Scientist: The target is ferredoxin:thioredoxin reductase from a member of the Spirochaetota, possibly one domain of it. This enzyme family uses an iron-sulfur cluster to pass electrons from ferredoxin to thioredoxin. The binder is an antibody Fv, a heavy-chain and a light-chain variable domain, and each chain is numbered straight through.
Target sequence: MTDRTEEQTNQFIRKVAEKRGWVPNPDAAFVESLAEGLTVNVNRYGYYLCPCRDGEGNRSDDTDIVCPCAYAAQDIREYGQCFCGLFLSPEKGRDNPEVAQIPERRYRQS
Starting design, heavy-chain then light-chain: VH: EVQLQQSGTVLARPGASVKMSCEASGYTSKFDQMHWVKQRPGQGLEWIGAILPVIGITSYIQKFKGKAKLTAVTSTTSVYMELSSLTNEDSAVYYCTLVRQKHFEIYWGQGTLVTVSA VL: EIVLTQSPVTLSVTPGDSVSLSCRASRDVRNLYHWFQQTSHESPRLLIKYISELMSGIPSRFSGSGSGTDFTLSINSVETEDFGMYFCQQMRQRRSTFGGGTKLEIK

Modelled complex:
Amino acid sequence: MTDRTEEQTNQFIRKVAEKRGWVPNPDAAFVESLAEGLTVNVNRYGYYLCPCRDGEGNRSDDTDIVCPCAYAAQDIREYGQCFCGLFLSPEKGRDNPEVAQIPERRYRQS
Amino acid sequence: EVQLQQSGTVLARPGASVKMSCEASGYTSKFDQMHWVKQRPGQGLEWIGAILPVIGITSYIQKFKGKAKLTAVTSTTSVYMELSSLTNEDSAVYYCTLVRQKHFEIYWGQGTLVTVSA
Amino acid sequence: EIVLTQSPVTLSVTPGDSVSLSCRASRDVRNLYHWFQQTSHESPRLLIKYISELMSGIPSRFSGSGSGTDFTLSINSVETEDFGMYFCQQMRQRRSTFGGGTKLEIK
Repeated sequence: MTDRTEEQTNQFIRKVAEKRGWVPNPDAAFVESLAEGLTVNVNRYGYYLCPCRDGEGNRSDDTDIVCPCAYAAQDIREYGQCFCGLFLSPEKGRDNPEVAQIPERRYRQS
Repeated sequence: EVQLQQSGTVLARPGASVKMSCEASGYTSKFDQMHWVKQRPGQGLEWIGAILPVIGITSYIQKFKGKAKLTAVTSTTSVYMELSSLTNEDSAVYYCTLVRQKHFEIYWGQGTLVTVSA
Repeated sequence: EIVLTQSPVTLSVTPGDSVSLSCRASRDVRNLYHWFQQTSHESPRLLIKYISELMSGIPSRFSGSGSGTDFTLSINSVETEDFGMYFCQQMRQRRSTFGGGTKLEIK
């Protein structure tokens, strides 16, 4: 299987943002590093595993943390950013694009 | 030419806590990961955990959850490891490493010796 | 958790001998597998990344090979500076692991 390139990952990021109504983080160096992490993961595991979380290394256990993770929409609504800080709301992207660590939603109980 | 400088030797008593540091110099990316490795005298290497300093996200192997705590003060240049509830089993050299994703490279610090004795 | 088993535990040789060190993984790690050298009183250093890619500045007498779960580090014509510990590491999972190490010592 031919390895994915960082340019292919950058295209994926842009397509996800466009489809979901999000914007990529405007810090180009930050996005470049996350794209590197995503590219390593897709070539290592066969899917775009979140570079900011520990996965199990198989798709069935990692489904909720394949980029964009299952929690991104709720995190962006609540905090303006997803967990990794790769995607922002349009408002946060314009007004205050600085990202910070946000609470992990993956294991929350209600 | 990344260089990692670790803090000096620690002498501690059982039950205490110790906090050690690792500072990167030279060209670094704020997205490089910092890993920590334990080596007891005459023994092999044990991976402890990792931190992505820019966001503060950590990962630990199960054995070290609750024993080790990784933190960062500034984005990619300094990280810390705190070991709690020290026992003789914690006497070891602790290395920090910087794992560069682009052009994959691993840099090692010089190690910090921790000695736990009554 | 992926277990790496290195063999032999100790290998005693004379300078000039050629040797092979084995590392076996409990499951497939693809090419996400590295070799480190540690001589006395020094931090480990990366010798070979991704099974067979020799790091810059490492002598050509070192080479790596393998596939699947069975990996080998070869040293052609051991020199006195080569004595020490050798470790393999897998990074298939982010929570990585090391092999137990092989001590290369002078006979």
Where does it sit?

Colleague: On a helical stretch of the target around Phe30 to Tyr45, and on the loop after it, which carries the acidic residues Asp54 and Glu56. In the starting model, heavy-chain Phe31 packs on the target's Phe30 and Ser33, while light-chain Arg95 forms a salt bridge with the target's Asp54. Everything said here about binding, structures and outcomes alike, is computed, and none of it has been measured. Each trial is compared with the template, the best design so far, which changes only when a trial beats it.

Scientist: The first trial pairs two heavy-chain substitutions, Phe31Trp and Ser59Ala. What happens?

Colleague: Computed binding goes down, so the template stays. Before the change, Phe31 packs on the target's Phe30 and Ser33, and Ser59 sits only at the edge of contact with Asp54. Afterwards the model settles on no reliable placement, so there are no new contacts to read. Tryptophan's extra bulk may be hard to fit against the helix, but the pair can't be separated.

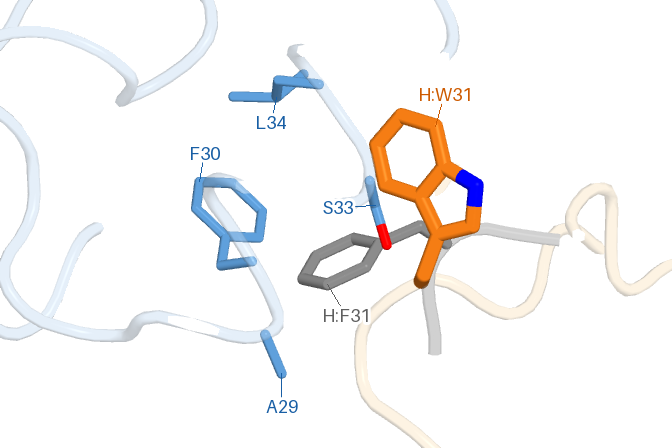
Heavy-chain Phe31Trp, old side chain in gray and new one in orange, with the target's Ala29, Phe30, Ser33 and Leu34 in blue. Throughout, dashed lines are the polar contacts of just the one model drawn; some don't hold up in repeat predictions, and the text doesn't count them.

Scientist: Next, heavy-chain Phe31Tyr together with heavy-chain Gln101Glu. Does the template change?

Colleague: It does: computed binding goes up, and both substitutions are carried forward. Tyr31 now packs on the target's Ser33, Gly37 and Pro51. Gln101 had no steady partner, whereas Glu101 forms a salt bridge with the target's Arg44. Light-chain Arg94 also gains a side-chain hydrogen bond to the backbone of Pro51. Opposite charges at Glu101 and Arg44 probably help, though the trial doesn't show which substitution matters more.

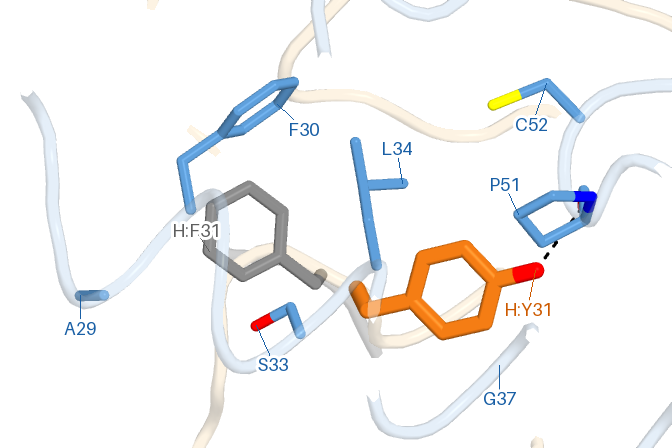
Heavy-chain Phe31Tyr, with the target's Ala29, Phe30, Ser33, Leu34, Gly37, Pro51 and Cys52.

Scientist: On the light-chain, Arg92Ile and Arg95Ser are tried together. What do those arginines do, and can they be spared?

Colleague: The pair is less likely to bind, by the model, and is dropped. In the template, Arg92 hydrogen-bonds to the target's Tyr45 through its own backbone and to the backbone of Gly57 through its side chain. Arg95 forms salt bridges with Asp54 and Glu56. Ile92 packs on Arg44 instead, and Ser95 holds nothing steadily. The whole pose shifts, and heavy-chain Glu101 loses its salt bridge with Arg44. A likely reason is the removal of two positive charges beside an acidic loop, but the two effects aren't separated.

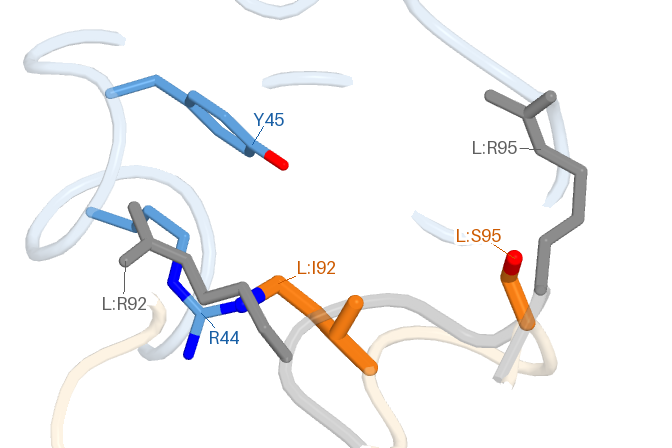
Light-chain Arg92Ile and Arg95Ser, the old binder laid onto the new pose, with the target's Arg44 and Tyr45.

Scientist: Light-chain Gln93Ala is a single substitution. How does it fare?

Colleague: Computed binding goes down sharply. Gln93 hydrogen-bonds to the target's Glu56, and with alanine there the model finds no dependable pose. Alanine's small, nonpolar side chain probably offers Glu56 too little, whether as a polar partner or as a surface to pack on.

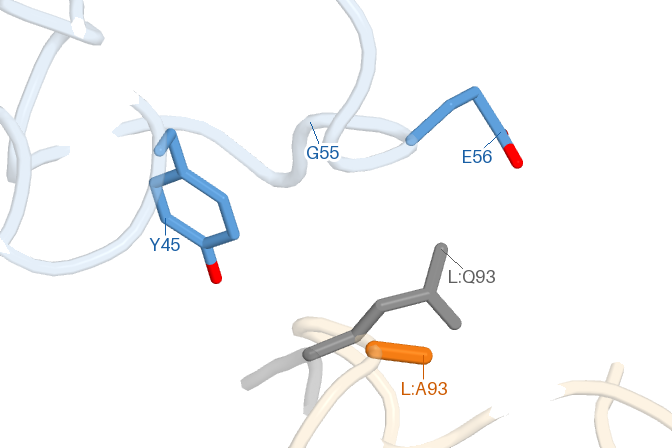
Light-chain Gln93Ala, the variant laid onto the earlier design's pose, with the target's Tyr45, Gly55 and Glu56.

Scientist: Then heavy-chain Lys30Ser, right next to Tyr31. Lysine there has a salt bridge with the target's Asp27, doesn't it?

Colleague: Yes, and it packs on the target's Phe30 too. Yet computed binding goes up by a wide margin without it, and Ser30 joins the template. Ser30 packs on the target's Ser33 and hydrogen-bonds to it through its own backbone. The neighbors resettle: Tyr31 moves from Ser33 to Glu36, Val54 moves from Phe30 to Ser33, and Ile55 reaches Leu34. My inference is that the smaller side chain lets this loop lie closer to the helix, which outweighs the lost salt bridge.

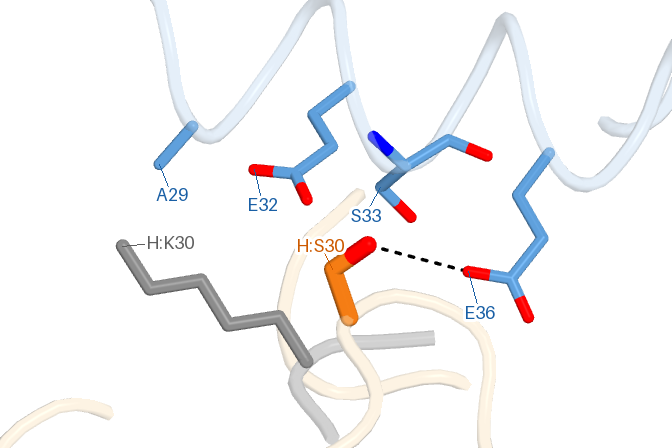
Heavy-chain Lys30Ser, the old binder laid onto the new pose, with the target's Ala29, Glu32, Ser33 and Glu36.

Scientist: Back to the light-chain, with Arg30Ile and Arg94His together. What changes?

Colleague: Computed binding barely moves, so the template stands. Arg30 had no steady contact, while Ile30 packs on the target's Tyr45. His94 keeps the hydrogen bond to the backbone of Pro51 but gives up Arg94's salt bridge with Asp54. Arg92 takes over that salt bridge, at the cost of its own bonds to Tyr45 and Gly57. Gains and losses seem to cancel, perhaps because a positive charge still faces Asp54.

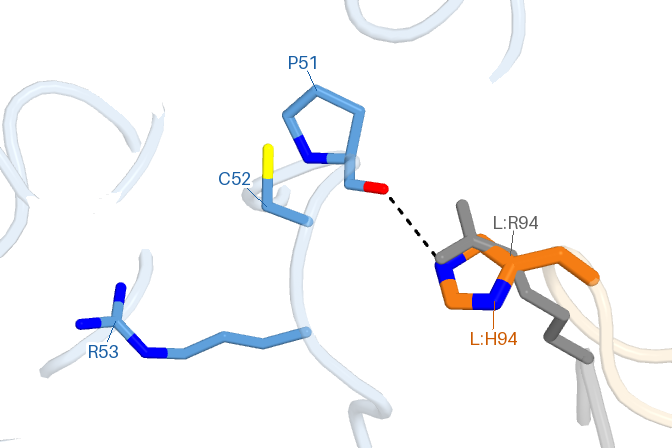
Light-chain Arg94His, the old binder laid onto the new pose, with the target's Pro51, Cys52 and Arg53.

Scientist: Heavy-chain Tyr31Phe removes just one hydroxyl. Does that matter?

Colleague: A great deal: computed binding falls steeply. Phe31 still packs on the target's Gly37 and Pro51, but it touches Ser33 where Tyr31 touched Glu36. Around it, Ser30 and Val54 stop packing on Ser33, and Ile55 leaves Leu34. Since only the hydroxyl is gone, its polarity near Glu36 is the likely difference, although the model shows no hydrogen bond from it.

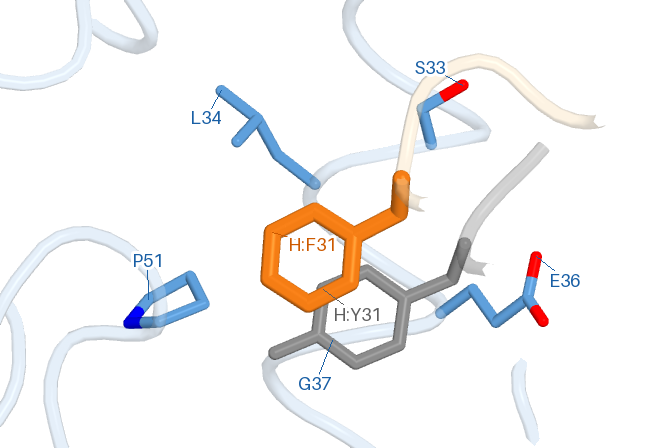
Heavy-chain Tyr31Phe, with the target's Ser33, Leu34, Glu36, Gly37 and Pro51.

Scientist: If Glu36 is the neighbor, what about a positive charge, heavy-chain Tyr31Arg?

Colleague: That design is also far less likely to bind, by the model. Arg31 does form a salt bridge with the target's Glu36, but it no longer packs on Gly37 or Pro51. Ser30 loses both its hydrogen bond to Ser33 and its packing there, and Val54 leaves Ser33 as well. One well-matched charge apparently doesn't make up for the tyrosine ring's broad packing.

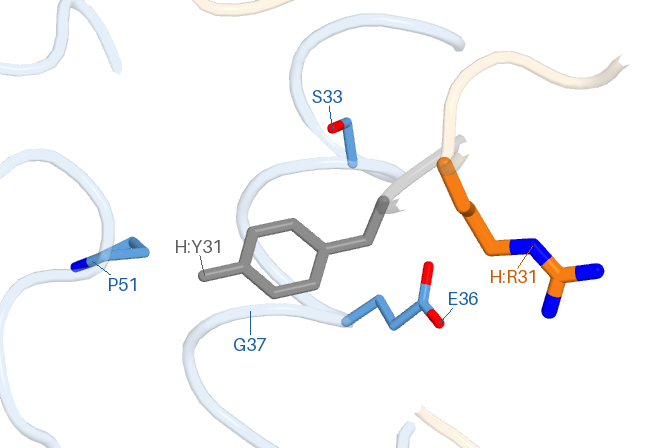
Heavy-chain Tyr31Arg, with the target's Ser33, Glu36, Gly37 and Pro51.

Scientist: Two light-chain substitutions come next, Leu32Asp and Gln93Lys. Asp32 could meet the target's Arg44, couldn't it?

Colleague: It does, with a salt bridge where Leu32 only packed, and still computed binding drops heavily. Lys93 packs on the target's Tyr45 and Leu49, and the hydrogen bond from Gln93 to Glu56 is gone. The pose shifts too, costing Ser30 its contacts with Ser33 and Ile55 its contact with Leu34. The new salt bridge probably can't pay for that disruption, and the trial doesn't say which substitution causes it.

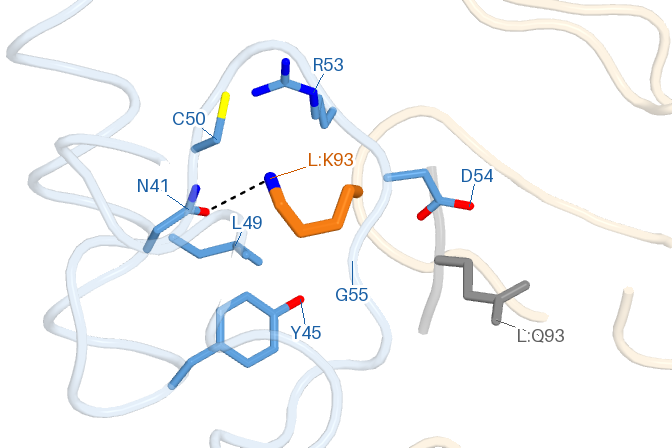
Light-chain Gln93Lys, the old binder laid onto the new pose, with the target's Asn41, Tyr45, Leu49, Cys50, Arg53, Asp54 and Gly55.

Scientist: Heavy-chain Ser59Leu is combined with light-chain Leu32Phe. Do larger nonpolar side chains help?

Colleague: No, computed binding goes down. Ser59 hydrogen-bonds to the target's Asp54, while Leu59 can only pack on it. Phe32 packs on Arg44 much as Leu32 did, and heavy-chain Val54 loses Ser33. Putting a nonpolar side chain against a charged aspartate is a plausible cost, but the pairing leaves the blame open.

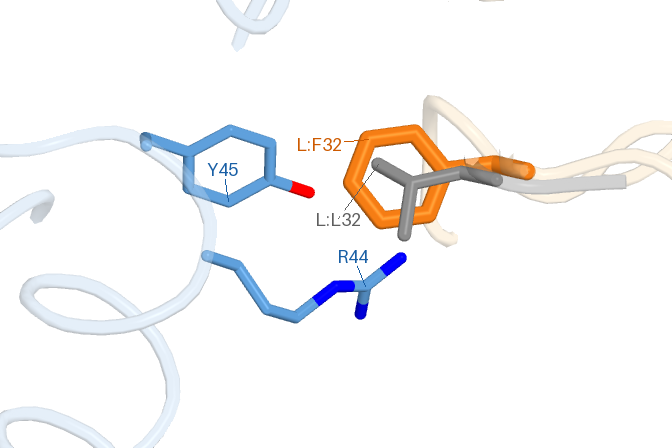
Light-chain Leu32Phe, with the target's Arg44 and Tyr45.

Scientist: Light-chain Arg94Glu reverses a charge. What does the model make of it?

Colleague: It makes the design far less likely to bind. Arg94 has a salt bridge with the target's Asp54 and a side-chain hydrogen bond to the backbone of Pro51. With Glu94, no trustworthy pose emerges. Like charges repel, so a glutamate facing Asp54 is a probable culprit.

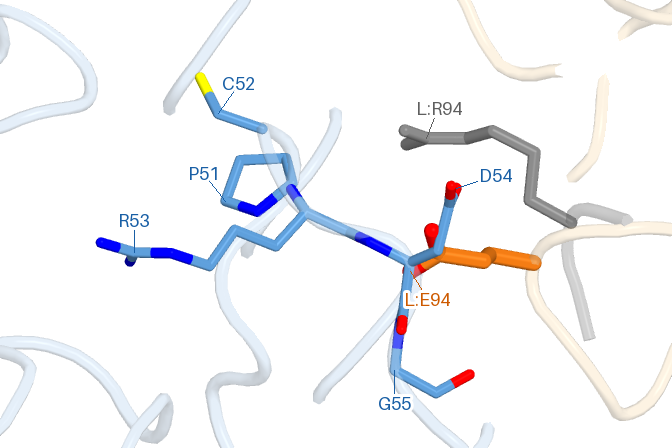
Light-chain Arg94Glu, the variant laid onto the earlier design's pose, with the target's Pro51, Cys52, Arg53, Asp54 and Gly55.

Scientist: Position 93 of the light-chain returns with Gln93Thr. Is the hydrogen bond to Glu56 kept?

Colleague: It isn't, yet computed binding goes up and Thr93 enters the template. Thr93 packs on the target's Glu56 instead, with no other contact change reported. So that hydrogen bond isn't essential, and the contacts alone don't explain the gain. Compared with alanine, threonine does offer more surface and a polar group.

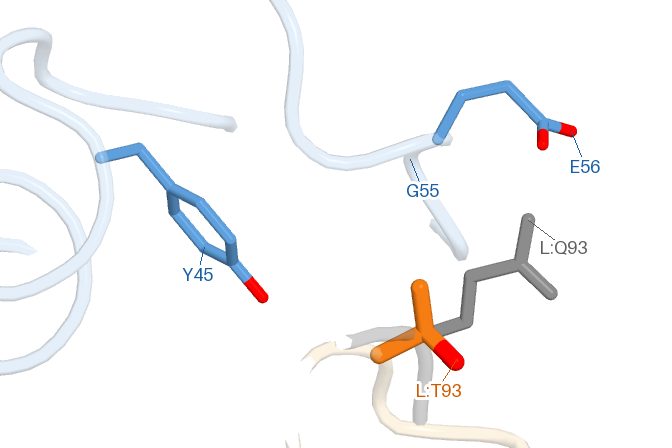
Light-chain Gln93Thr, with the target's Tyr45, Gly55 and Glu56.

Scientist: Now heavy-chain Ser30Val, a somewhat larger and nonpolar side chain. What follows?

Colleague: A large drop in computed binding. Val30 packs on the target's Glu32 and loses both the backbone hydrogen bond to Ser33 and the packing there. Heavy-chain Glu101 also stops packing on Arg44, while light-chain Arg95 gains a salt bridge with Glu56. A nonpolar side chain against a charged glutamate is probably a poor exchange for serine's snug fit.

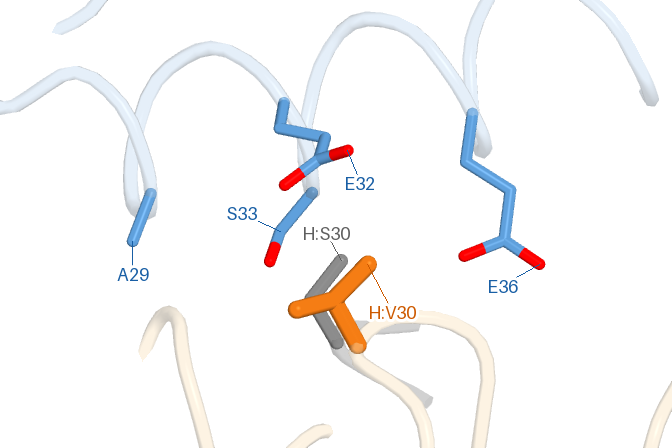
Heavy-chain Ser30Val, with the target's Ala29, Glu32, Ser33 and Glu36.

Scientist: Light-chain Arg94Thr keeps a polar group but gives up the charge. Is that enough?

Colleague: Not by the model, which puts computed binding far lower. Thr94 hydrogen-bonds to the target's Asp54 and makes two more hydrogen bonds to the backbone of Gly55. What disappears is the salt bridge with Asp54 and the bond to Pro51. The missing charge is the likely reason; in the histidine trial, Arg92 stepped in opposite Asp54, and here nothing does.

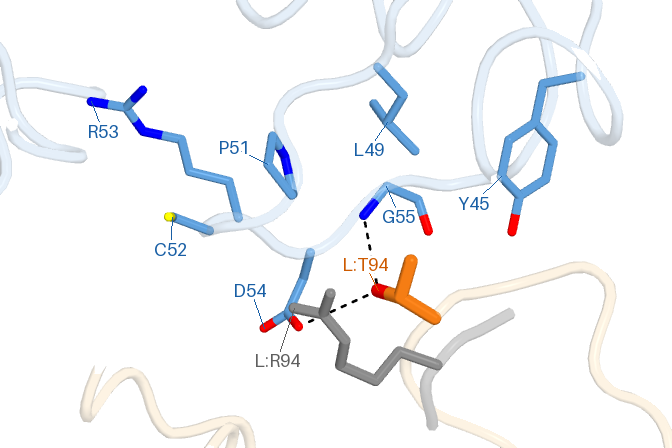
Light-chain Arg94Thr, with the target's Tyr45, Leu49, Pro51, Cys52, Arg53, Asp54 and Gly55.

Scientist: Heavy-chain Gln33 has no steady contact with the target. Does Gln33Arg put the position to use?

Colleague: It gains a contact, but computed binding goes down. The Arg33 side chain hydrogen-bonds to the backbone of the target's Pro51, and the pose shifts. Ser30 loses Ser33, and Tyr31 trades Glu36 for Ala29, Phe30 and Ser33. The larger side chain seems to disturb an arrangement worth more than the bond it adds.

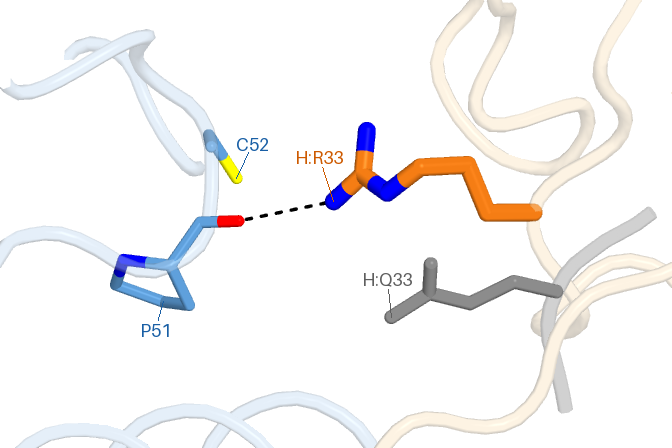
Heavy-chain Gln33Arg, with the target's Pro51 and Cys52.

Scientist: Light-chain Arg30Pro sits at another lightly used position. Is it tolerated?

Colleague: Apparently not: the design becomes much less likely to bind, by the model. Arg30 is only marginally in contact with the target's Arg44, and Pro30 packs on Tyr45. Elsewhere, Arg92 loses its bonds to Tyr45 and Gly57, and heavy-chain Ile55 loses Leu34. Ile30 also packed on Tyr45 in a trial that came out even, so the contact at position 30 doesn't explain the fall.

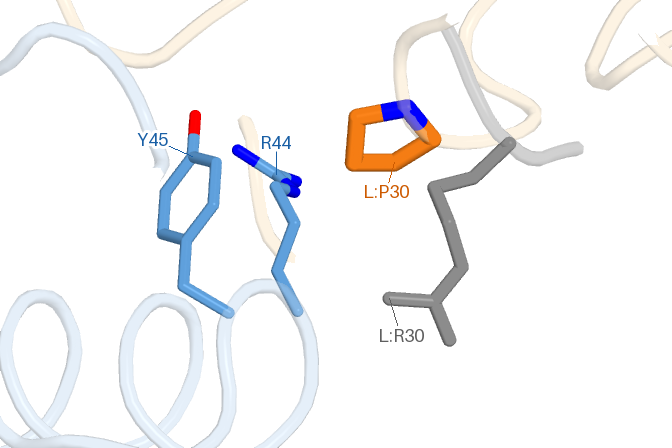
Light-chain Arg30Pro, with the target's Arg44 and Tyr45.

Scientist: Heavy-chain Tyr31Phe and light-chain Arg94Thr now appear together. Do they compensate for each other?

Colleague: They don't, and computed binding is again far below the template's. Phe31 keeps the target's Gly37 and Pro51 but loses Glu36. Thr94 packs on Asp54 and hydrogen-bonds to the backbone of Gly55, without the salt bridge. Ser30 and Val54 both lose Ser33. Each substitution did badly alone, so a shared loss of polarity and charge is a fair reading, though their shares can't be divided.

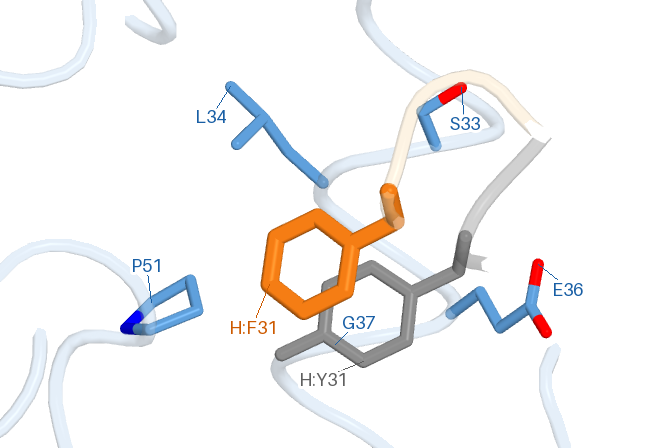
Heavy-chain Tyr31Phe, with the target's Ser33, Leu34, Glu36, Gly37 and Pro51.

Scientist: And light-chain Arg92Gly, which takes the whole side chain away?

Colleague: Computed binding goes down. Gly92 only grazes the target's Tyr45, so the backbone bond to Tyr45 and the side-chain bond to Gly57 are both gone. On the heavy-chain, Ser59 loses Asp54, Ile55 loses Leu34, and Glu101 stops packing on Arg44. With no side chain, glycine can't replace what arginine's long, charged one provides, which probably accounts for part of the drop.

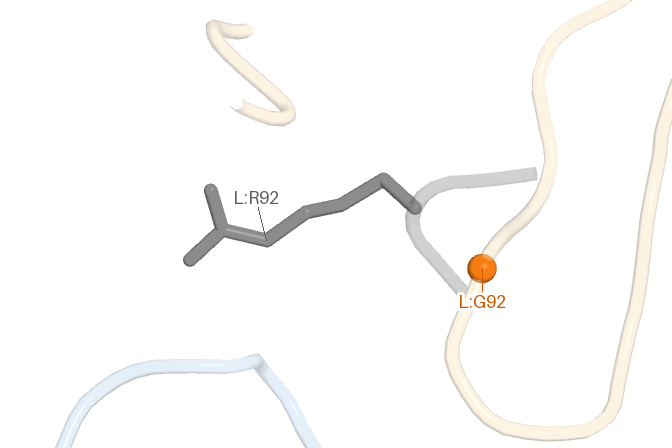
Light-chain Arg92Gly, the old binder laid onto the new pose, with no target residue close enough to be drawn.

Scientist: So which design is the overall best?

Colleague: The template set by light-chain Gln93Thr. It differs from the start by that substitution and by heavy-chain Lys30Ser, Phe31Tyr and Gln101Glu, and its computed binding is far better than the starting design's.
Final design, heavy-chain then light-chain: VH: EVQLQQSGTVLARPGASVKMSCEASGYTSSYDQMHWVKQRPGQGLEWIGAILPVIGITSYIQKFKGKAKLTAVTSTTSVYMELSSLTNEDSAVYYCTLVREKHFEIYWGQGTLVTVSA VL: EIVLTQSPVTLSVTPGDSVSLSCRASRDVRNLYHWFQQTSHESPRLLIKYISELMSGIPSRFSGSGSGTDFTLSINSVETEDFGMYFCQQMRTRRSTFGGGTKLEIK

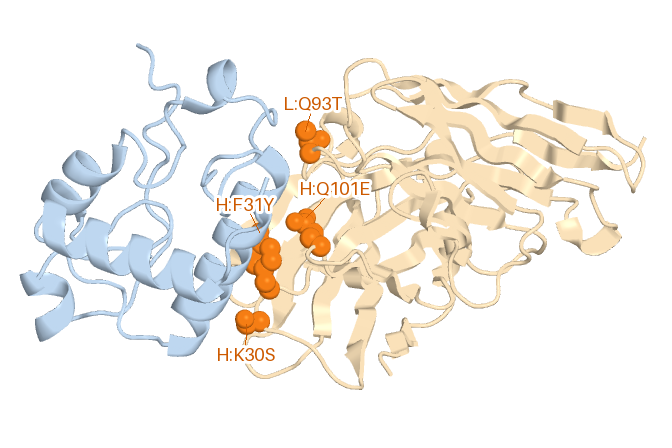
The whole final complex, target in pale blue and binder in pale orange, with the side chains that differ from the start as orange spheres.

Scientist: What does this target want from a binder, then?

Colleague: On the heavy-chain, the predictions favor a small serine at position 30, against the target's Ser33; lysine and valine both do worse. Position 31 wants tyrosine, which is aromatic and polar at once. Phenylalanine and arginine each fail there alone, and tryptophan did poorly in a pair. An acidic residue at 101 suits the target's Arg44, though it was only tested alongside Tyr31. Ser59 looks worth keeping for Asp54, but both trials that changed it changed something else too.

Scientist: And on the light-chain?

Colleague: The predictions favor arginines facing the acidic loop. Arg94 is the clearest case, since glutamate and threonine both fail, while histidine held even only alongside Ile30. Arg92 matters as well, as the glycine trial shows; Arg95 probably does, but it was only changed together with Arg92. Position 93 favors threonine over glutamine, and alanine is poor. Leu32 is best left alone, with the caution that it was never tested by itself.

Scientist: What should a designer avoid?

Colleague: Acidic residues opposite Asp54, and proline at light-chain position 30. Be wary, too, of adding one attractive contact at the expense of the fit around it. Arg31 and Arg33 on the heavy-chain each gain a bond to the target, and both are predicted to bind less well.